User: The target is a SfiI-subtelomeric related protein family member from Theileria: MVVIGLFVKAELENASEVKVGPDHVWSLNLKESDGFEKRDNVTLSATELADTGNSRNSVNLCVNFKESRRKATITLRNVKDVTRDFFPYNNDYSCLVAFDCRGVDIMSWNPNGGYSVVCDSGNVIDDVTFEDGSWVGYDEKSGNCVSVLNLEYELKVIP

The starting design is a 68-residue minibinder: NEFDFEGYPFENDSELARRFRRLMQAFMRRYSEEELQEMEQNGVLERLQESLYEILARSEEEEEEEEQ

Structure prediction before any mutation:
């Protein structure tokens, strides 16, 4: 059993944090752990459950690989003192979510959209989508340009 | 007529100019032509362009320092 954290940071200007909601849709590129099959742009969210067949397990994603007799699964986790639903204005990584993976490896993350930016003024801009790891907006309350630049991430095992 | 980026000097024209245009185009796609005209008239687009240029230029300088 391996729990993988998604650690994210970016350069924020005139904003205090970038947030994800409880129904955020995560897009992942996956590989079969003990095989060669890959699946790209696979989506899952904490509010959507997947059927594992003969199990009463609550999982968020279930994938059948051709050569495997067991279904591969991912369950979204919140890890106490590790995960949080935002990354702030600073240079340090924040763990946005954790994935409990069985039979599948996460190769990369597709940030896509669905984020909220909290501006220094307190204004919140919803439906933020990153293009090549960056986004710019306008905060009507302050009159300032607001930006999120050079999104970076790491996928790491959480002890 | 159209939103014009050409008046802004860039220290790294090929990369900085492409980032600026890409981000401004993504921003502008979120608004109608009428909304963009209002933003031009009330000075919002000009302030946005200036701010974005400064932010990107600062980011570019940091990258150049790391390469050395």
């Amino acid at each position: 059993m391996v729990v993988i954290g998604l650690f994210v940071k970016a350069e924020l200007e005139n904003a205090s944090e970038v947030k994800v909601g409880p129904d955020h849709v995560w897009s992942l590129n996956l590989k079969e752990s003990d095989g060669f099959e890959k699946r790209d742009n696979v989506t899952l969210s904490a509010t959507e459950l997947a059927d594992t067949g003969n199990s009463r397990n609550s999982v968020n994603l279930c994938v059948n690989f051709k050569e495997s007799r067991r279904k591969a699964t991912i369950t979204l986790r919140n890890v106490k003192d590790v995960t949080r639903d935002f990354f702030p204005y600073n240079n340090d990584y924040s763990c946005l979510v954790a994935f409990d993976c069985r039979g599948v490896d996460i190769m990369s993350w597709n940030p896509n959209g669905g984020y909220s930016v909290v501006c220094d003024s307190g204004n919140v801009i919803d439906d933020v989508t990153f293009e090549d790891g960056s986004w710019v907006g306008y905060d009507e309350k302050s009159g300032n340009c607001v930006s999120v630049l050079n999104l970076e991430y790491e996928l790491k095992v959480i002890p | 007529n159209e939103f014009d980026f050409e008046g802004y000097p860039f220290e790294n024209d090929s990369e900085l100019a492409r980032r600026f245009r890409r981000l401004m185009q993504a921003f502008m796609r979120r608004y109608s032509e009428e909304e963009l005209q209002e933003m031009e008239q009330n000075g919002v687009l000009e302030r946005l362009q200036e701010s974005l240029y400064e932010i990107l230029a600062r980011s570019e300088e940091e990258e150049e320092e790391e390469e050395q």

Where do they meet?

Model: Binder helices 1 and 3 lie against the target's strands. Binder L23, F27 and R30 cover target S134 through Y138, while binder V44, L48, S51, L52, I55 and L56 run along target Y138, V136, C145 and L149. Nearby are target N150 and the acidic E11, E13, E131 and D132. All structures and binding effects here are computed predictions, with no laboratory measurement behind them.

User: Each round modifies the baseline, the best design so far. Can I order I55A without worrying about losing binding?

Model: Yes, predicted binding improves. In helix 3, isoleucine rests against target E13, C145 and L149, whereas alanine only grazes E13, S147 and L149. The larger side chain may crowd this spot. I55A enters the baseline.

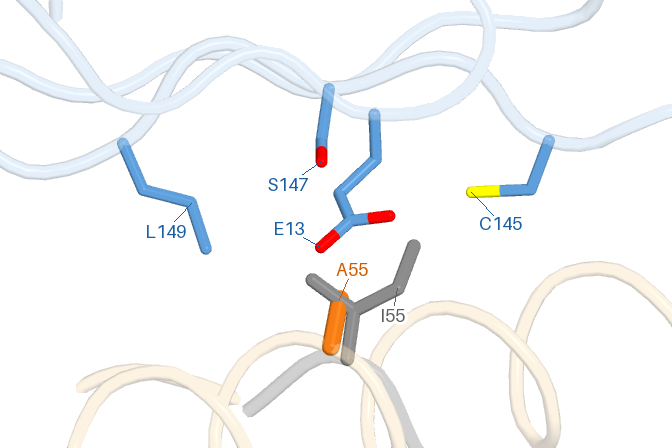
Binder I55A near target E13, C145, S147 and L149, with the old side chain gray, the new one orange and target residues blue. Throughout, dashed lines are the polar contacts of just the one model drawn; only those that persist from model to model count as bonds in the text.

User: Is the S59K variant going to bind worse?

Model: Yes, far worse in the prediction. The helix 3 serine hydrogen-bonds to target E11 and N150, but lysine hardly engages either, and binder L23 loses target W135. Despite its complementary charge, lysine is probably too long. S59 stays.

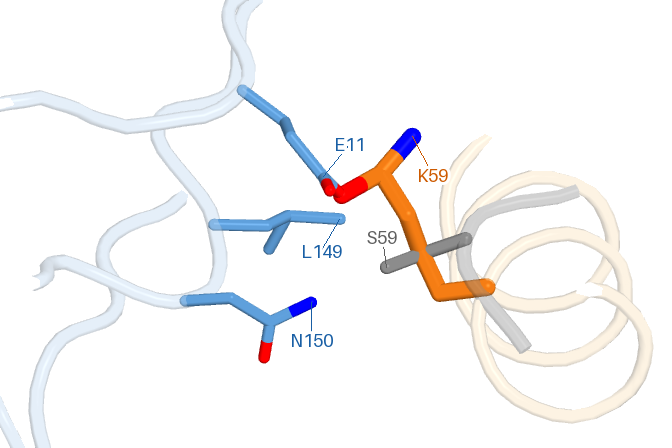
Binder S59K near target E11, L149 and N150.

User: Does L56R bring stronger binding than the baseline?

Model: No, modelled binding weakens greatly. Leucine in helix 3 meets target L149, while arginine finds no lasting partner. Other contacts rearrange, with binder R30 and L52 releasing target V136. A charge seems ill suited to this nonpolar spot, so L56 stays.

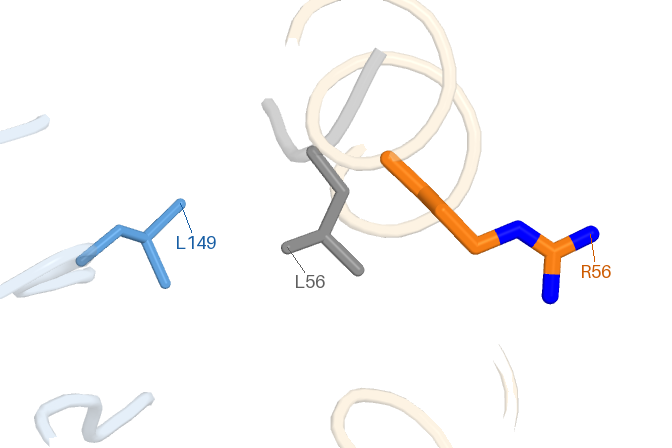
Binder L56R beside target L149.

User: Predict which way L23Y+R47K shifts affinity.

Model: Downward; predicted affinity drops sharply, and the pair is discarded. L23 in helix 1 lies against target S134 and W135, while R47 in helix 3 only brushes Y138 and G143. The variant cannot be placed reliably, so its contacts are unknown. Tyrosine's bulk is a suspect, but neither replacement is isolated.

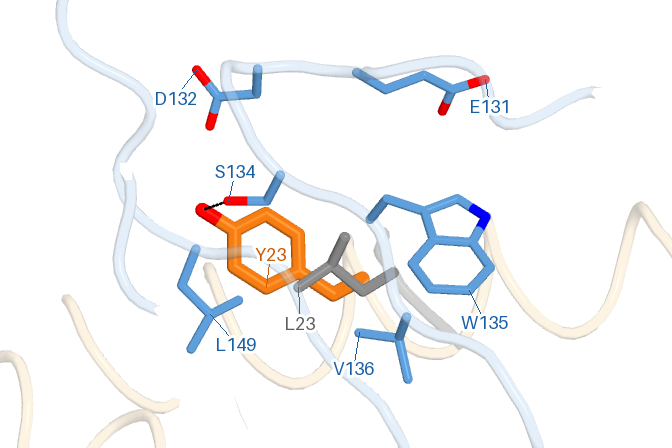
Binder L23Y near target S134, W135 and V136.

User: Does L23F+S59D do anything to binding at all?

Model: Yes, it is predicted to weaken it severely, leaving no trustworthy binding arrangement. Phenylalanine might crowd target S134 and W135, and aspartate puts a negative charge where serine bonds to target E11. Either could be responsible, and neither is kept.

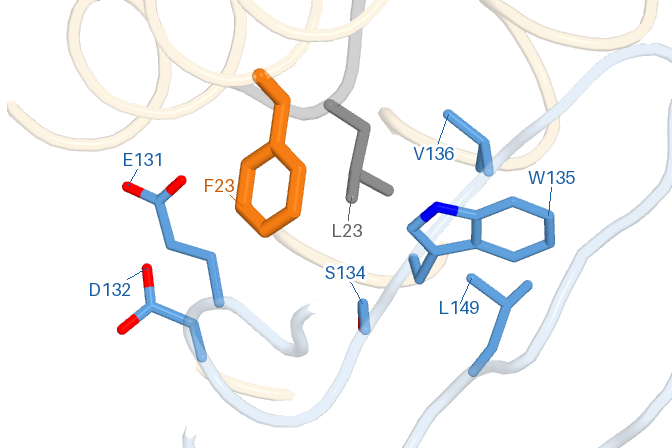
Binder L23F near target E131, S134 and W135.

User: Can I order R30G+L52I without losing binding?

Model: No, computed binding drops, so the baseline stands. Glycine in helix 1 gives up arginine's contact with target W135 and its hydrogen bond to the V136 backbone, and may loosen the helix. Isoleucine in helix 3 still touches V136, as leucine does. That points toward R30G without proving it.

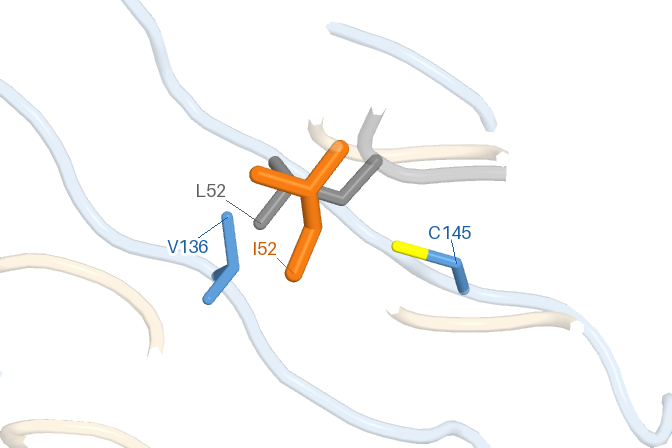
Binder L52I near target V136 and C145.

User: Will the F27R+E62K variant bind worse?

Model: Yes, far worse by prediction, with no dependable placement on the target. Lysine in helix 3 removes a negative charge near target E11, which ought to help. However, arginine replaces the helix 1 ring that covers target V136, G137 and Y138, the likelier problem. Both are dropped.

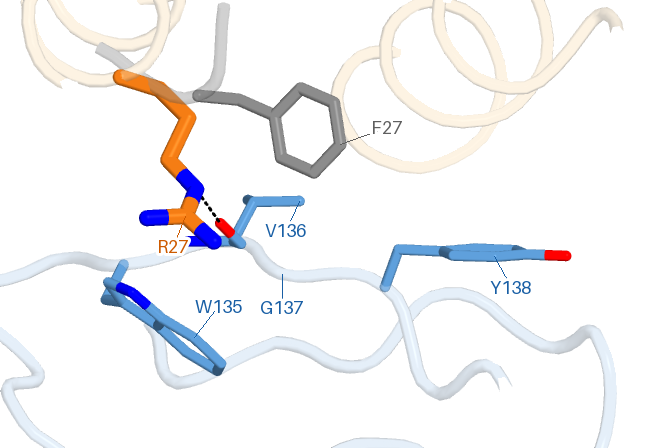
Binder F27R near target V136, G137 and Y138.

User: Does F27I+A55S give stronger binding than the baseline?

Model: No, expected binding is much weaker, and the complex is too uncertain to read contacts from. Isoleucine lacks the flat ring that covers target V136 through Y138, and serine adds polarity near target L149. Their effects cannot be separated, and the baseline holds.

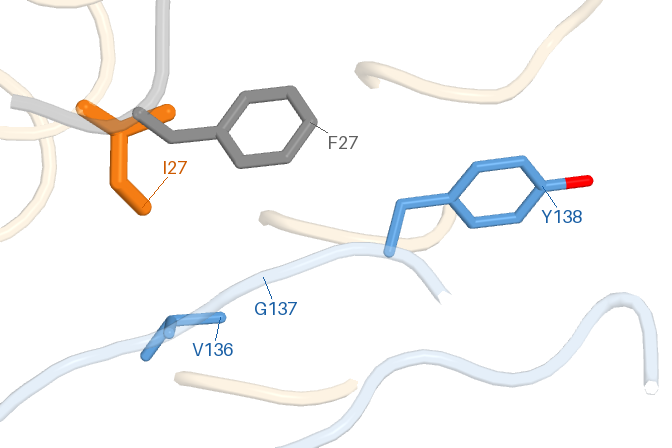
Binder F27I near target V136, G137 and Y138.

User: Which way does L23F+L52F shift affinity?

Model: Steeply downward in the model, again without a reliable placement. The leucines touch target S134 through V136, and two added rings may overfill that space. Both leucines remain.

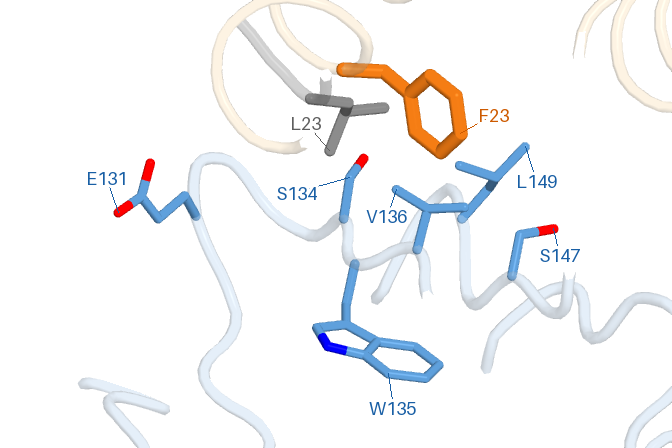
Binder L23F near target S134, W135 and V136.

User: Does L48V+E63R do anything to binding?

Model: Yes, it strengthens predicted binding. Both sit in helix 3. Valine keeps leucine's contact with target Y138 but lets go of C145. Arginine retains glutamate's hydrogen bond to target N150 while removing a like charge near E11. Reduced repulsion is a plausible cause, though neither replacement is tested alone. Both join the baseline.

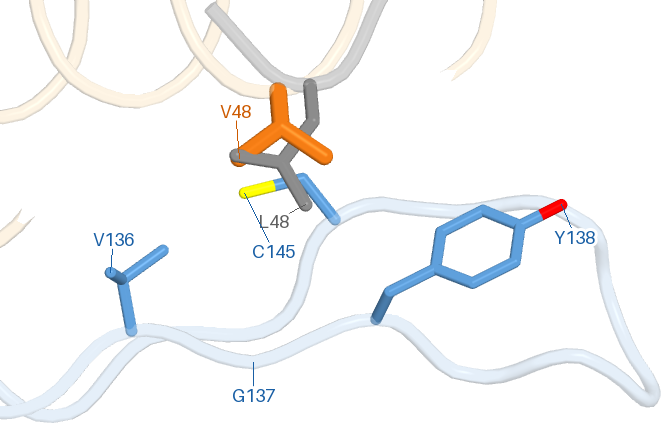
Binder L48V near target Y138 and C145.

User: Can I order R58N without losing binding?

Model: Yes, modelled binding holds about steady. The helix 3 arginine forms a salt bridge with target E13, and asparagine makes no consistent contact, so that bridge apparently contributes little. With no gain, R58 stays.

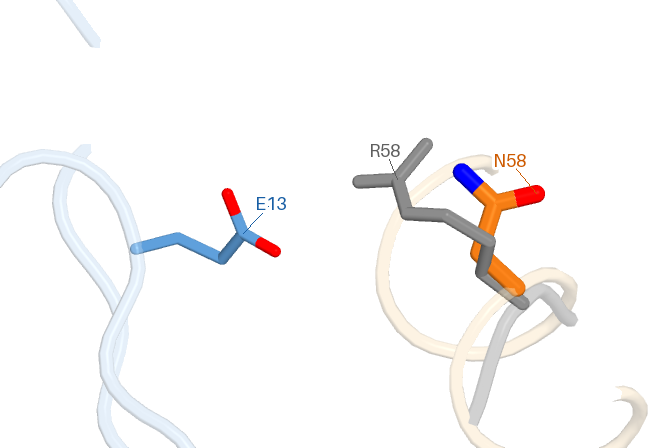
Binder R58N beside target E13.

User: Is F27Y+S59T going to bind worse?

Model: Yes, the prediction is far worse. Tyrosine covers the same target residues as phenylalanine, V136 through Y138, while threonine keeps the hydrogen bond to N150 but loses E11. That lost bond or the added hydroxyl may matter, though the contacts hardly explain so large a drop. Neither is kept.

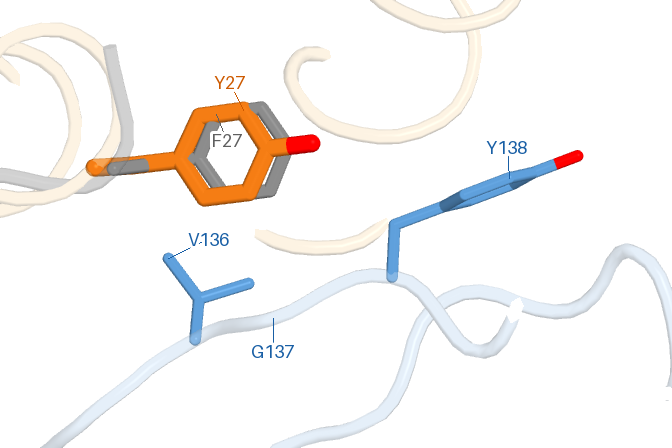
Binder F27Y near target V136, G137 and Y138.

User: Does L23R+L56A bind more strongly than the baseline?

Model: No, computed binding weakens greatly. Where leucine rests against target S134, arginine hydrogen-bonds to S134 and the E131 backbone and forms a salt bridge with D132. Alanine loses target L149. The binder shifts, and its R19 and R22 change partners. The new polar bonds apparently cannot make up for the two leucines, which stay.

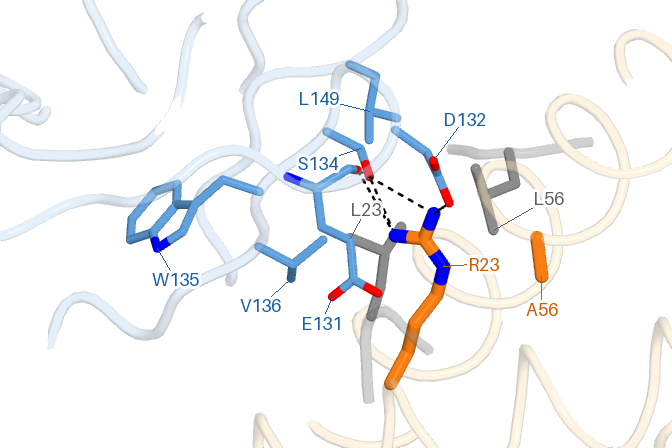
Binder L23R+L56A near target E131, D132, S134 and L149.

User: Predict the direction for S51G+E62R.

Model: Upward; predicted affinity rises. Glycine in helix 3 barely reaches target C145, which serine touches. Arginine turns a like-charge encounter with target E11 into salt bridges with E11 and E13. Binder R47 also gains hydrogen bonds to target Y138 and the G143 backbone, and binder A55 settles against E13. The charge reversal is an attractive explanation, but glycine may also allow a closer fit. Both enter the baseline.

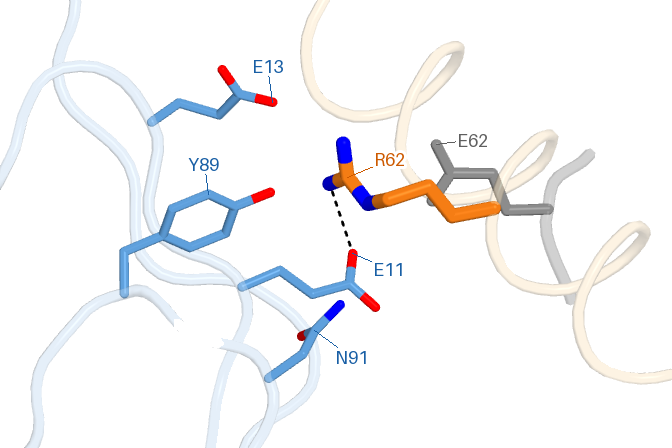
Binder E62R near target E11 and E13.

User: Does F27A+L52F affect binding at all?

Model: Yes, it weakens modelled binding greatly. Alanine keeps target V136 but loses G137 and Y138. Phenylalanine at 52 reaches beyond V136 to target S147 and L149, while binder R30 leaves W135 and V136. A ring at 52 seems no substitute for one at 27, and the baseline is unchanged.

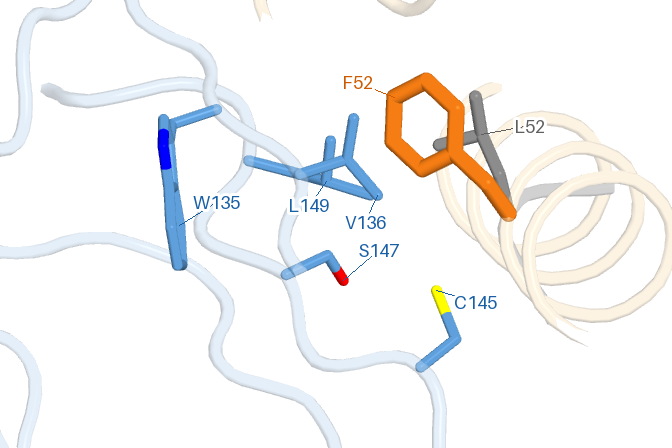
Binder L52F near target V136, S147 and L149.

User: Can I order R47V without losing binding?

Model: Yes, predicted binding is about level. Arginine's hydrogen bonds to target Y138 and G143 give way to valine resting against Y138 and N144. The trade looks even, so R47 remains.

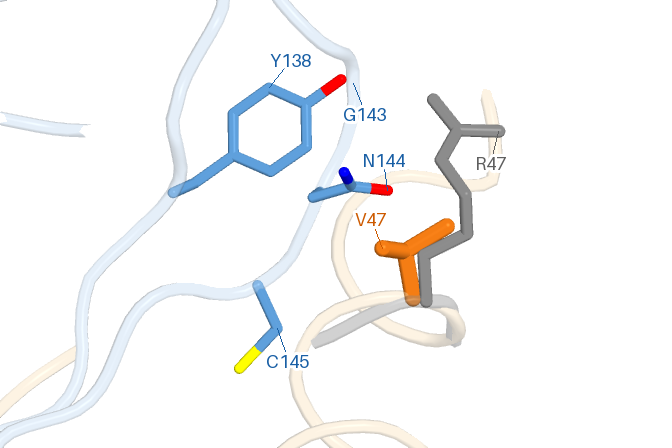
Binder R47V near target Y138, G143 and N144.

User: Will A55V+E66D bind worse?

Model: Yes, worse in the prediction. Valine adds target L149 to alanine's E13 contact, but binder R30 loses target W135 and V136, and binder R47 loses G143. Position 66, in helix 3, has no stable partner either way. Renewed crowding at 55 would fit the I55A result, though this pair cannot prove it. Neither is kept.

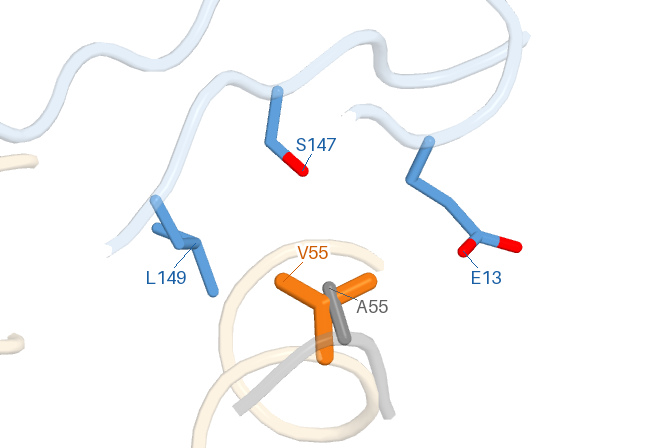
Binder A55V near target E13, S147 and L149.

User: Does G7P+R47V bring stronger binding than the baseline?

Model: No, computed binding roughly matches it. Valine again trades hydrogen bonds for contact with target Y138 and N144. Loop position 7 engages the target with neither residue, and since R47V alone is neutral, proline seems to add little. The baseline stands.

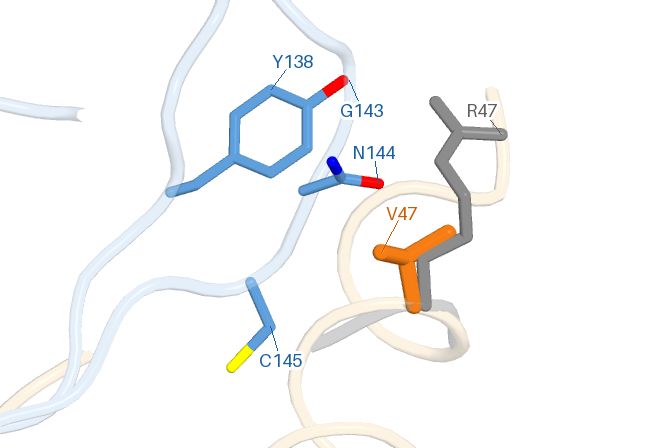
Binder R47V, from G7P+R47V, near target Y138, G143 and N144.

User: Which design comes out best?

Model: The one carrying L48V+S51G+I55A+E62R+E63R, predicted to bind far better than the start, with a confidently modelled interface: NEFDFEGYPFENDSELARRFRRLMQAFMRRYSEEELQEMEQNGVLERVQEGLYEALARSEERREEEEQ

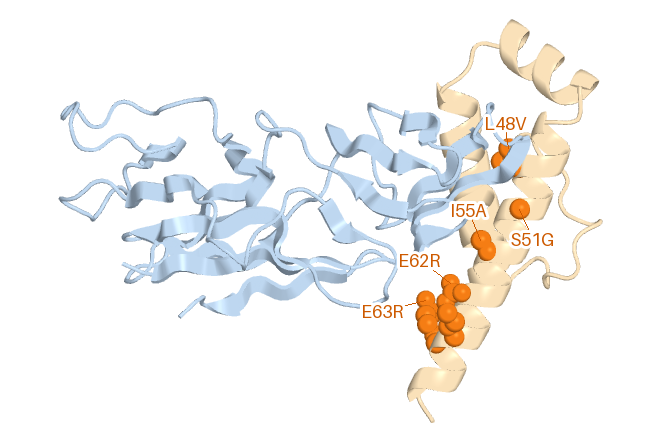
The final complex, with the target pale blue, the binder pale orange and side chains that differ from the start as orange spheres.

User: What does this target want from a binder?

Model: The predictions favor a close-fitting nonpolar core: binder L23 against target S134 and W135, F27 across V136 through Y138, L52 on V136 and L56 on L149. They also favor keeping binder R30 on the V136 backbone and S59 bonded to E11 and N150. Evidence for L23, F27, R30 and L52 comes only from paired replacements.

Along helix 3, the predictions prefer alanine at 55 and accommodate valine at 48 and glycine at 51. Designs with arginine rather than glutamate at 62 and 63, near the target's acidic patch, fare better, while 47 and 58 tolerate the alternatives tried. The predictions argue against rings at 23 or 52, bulk at 55, lysine at 59 and charges in the nonpolar core.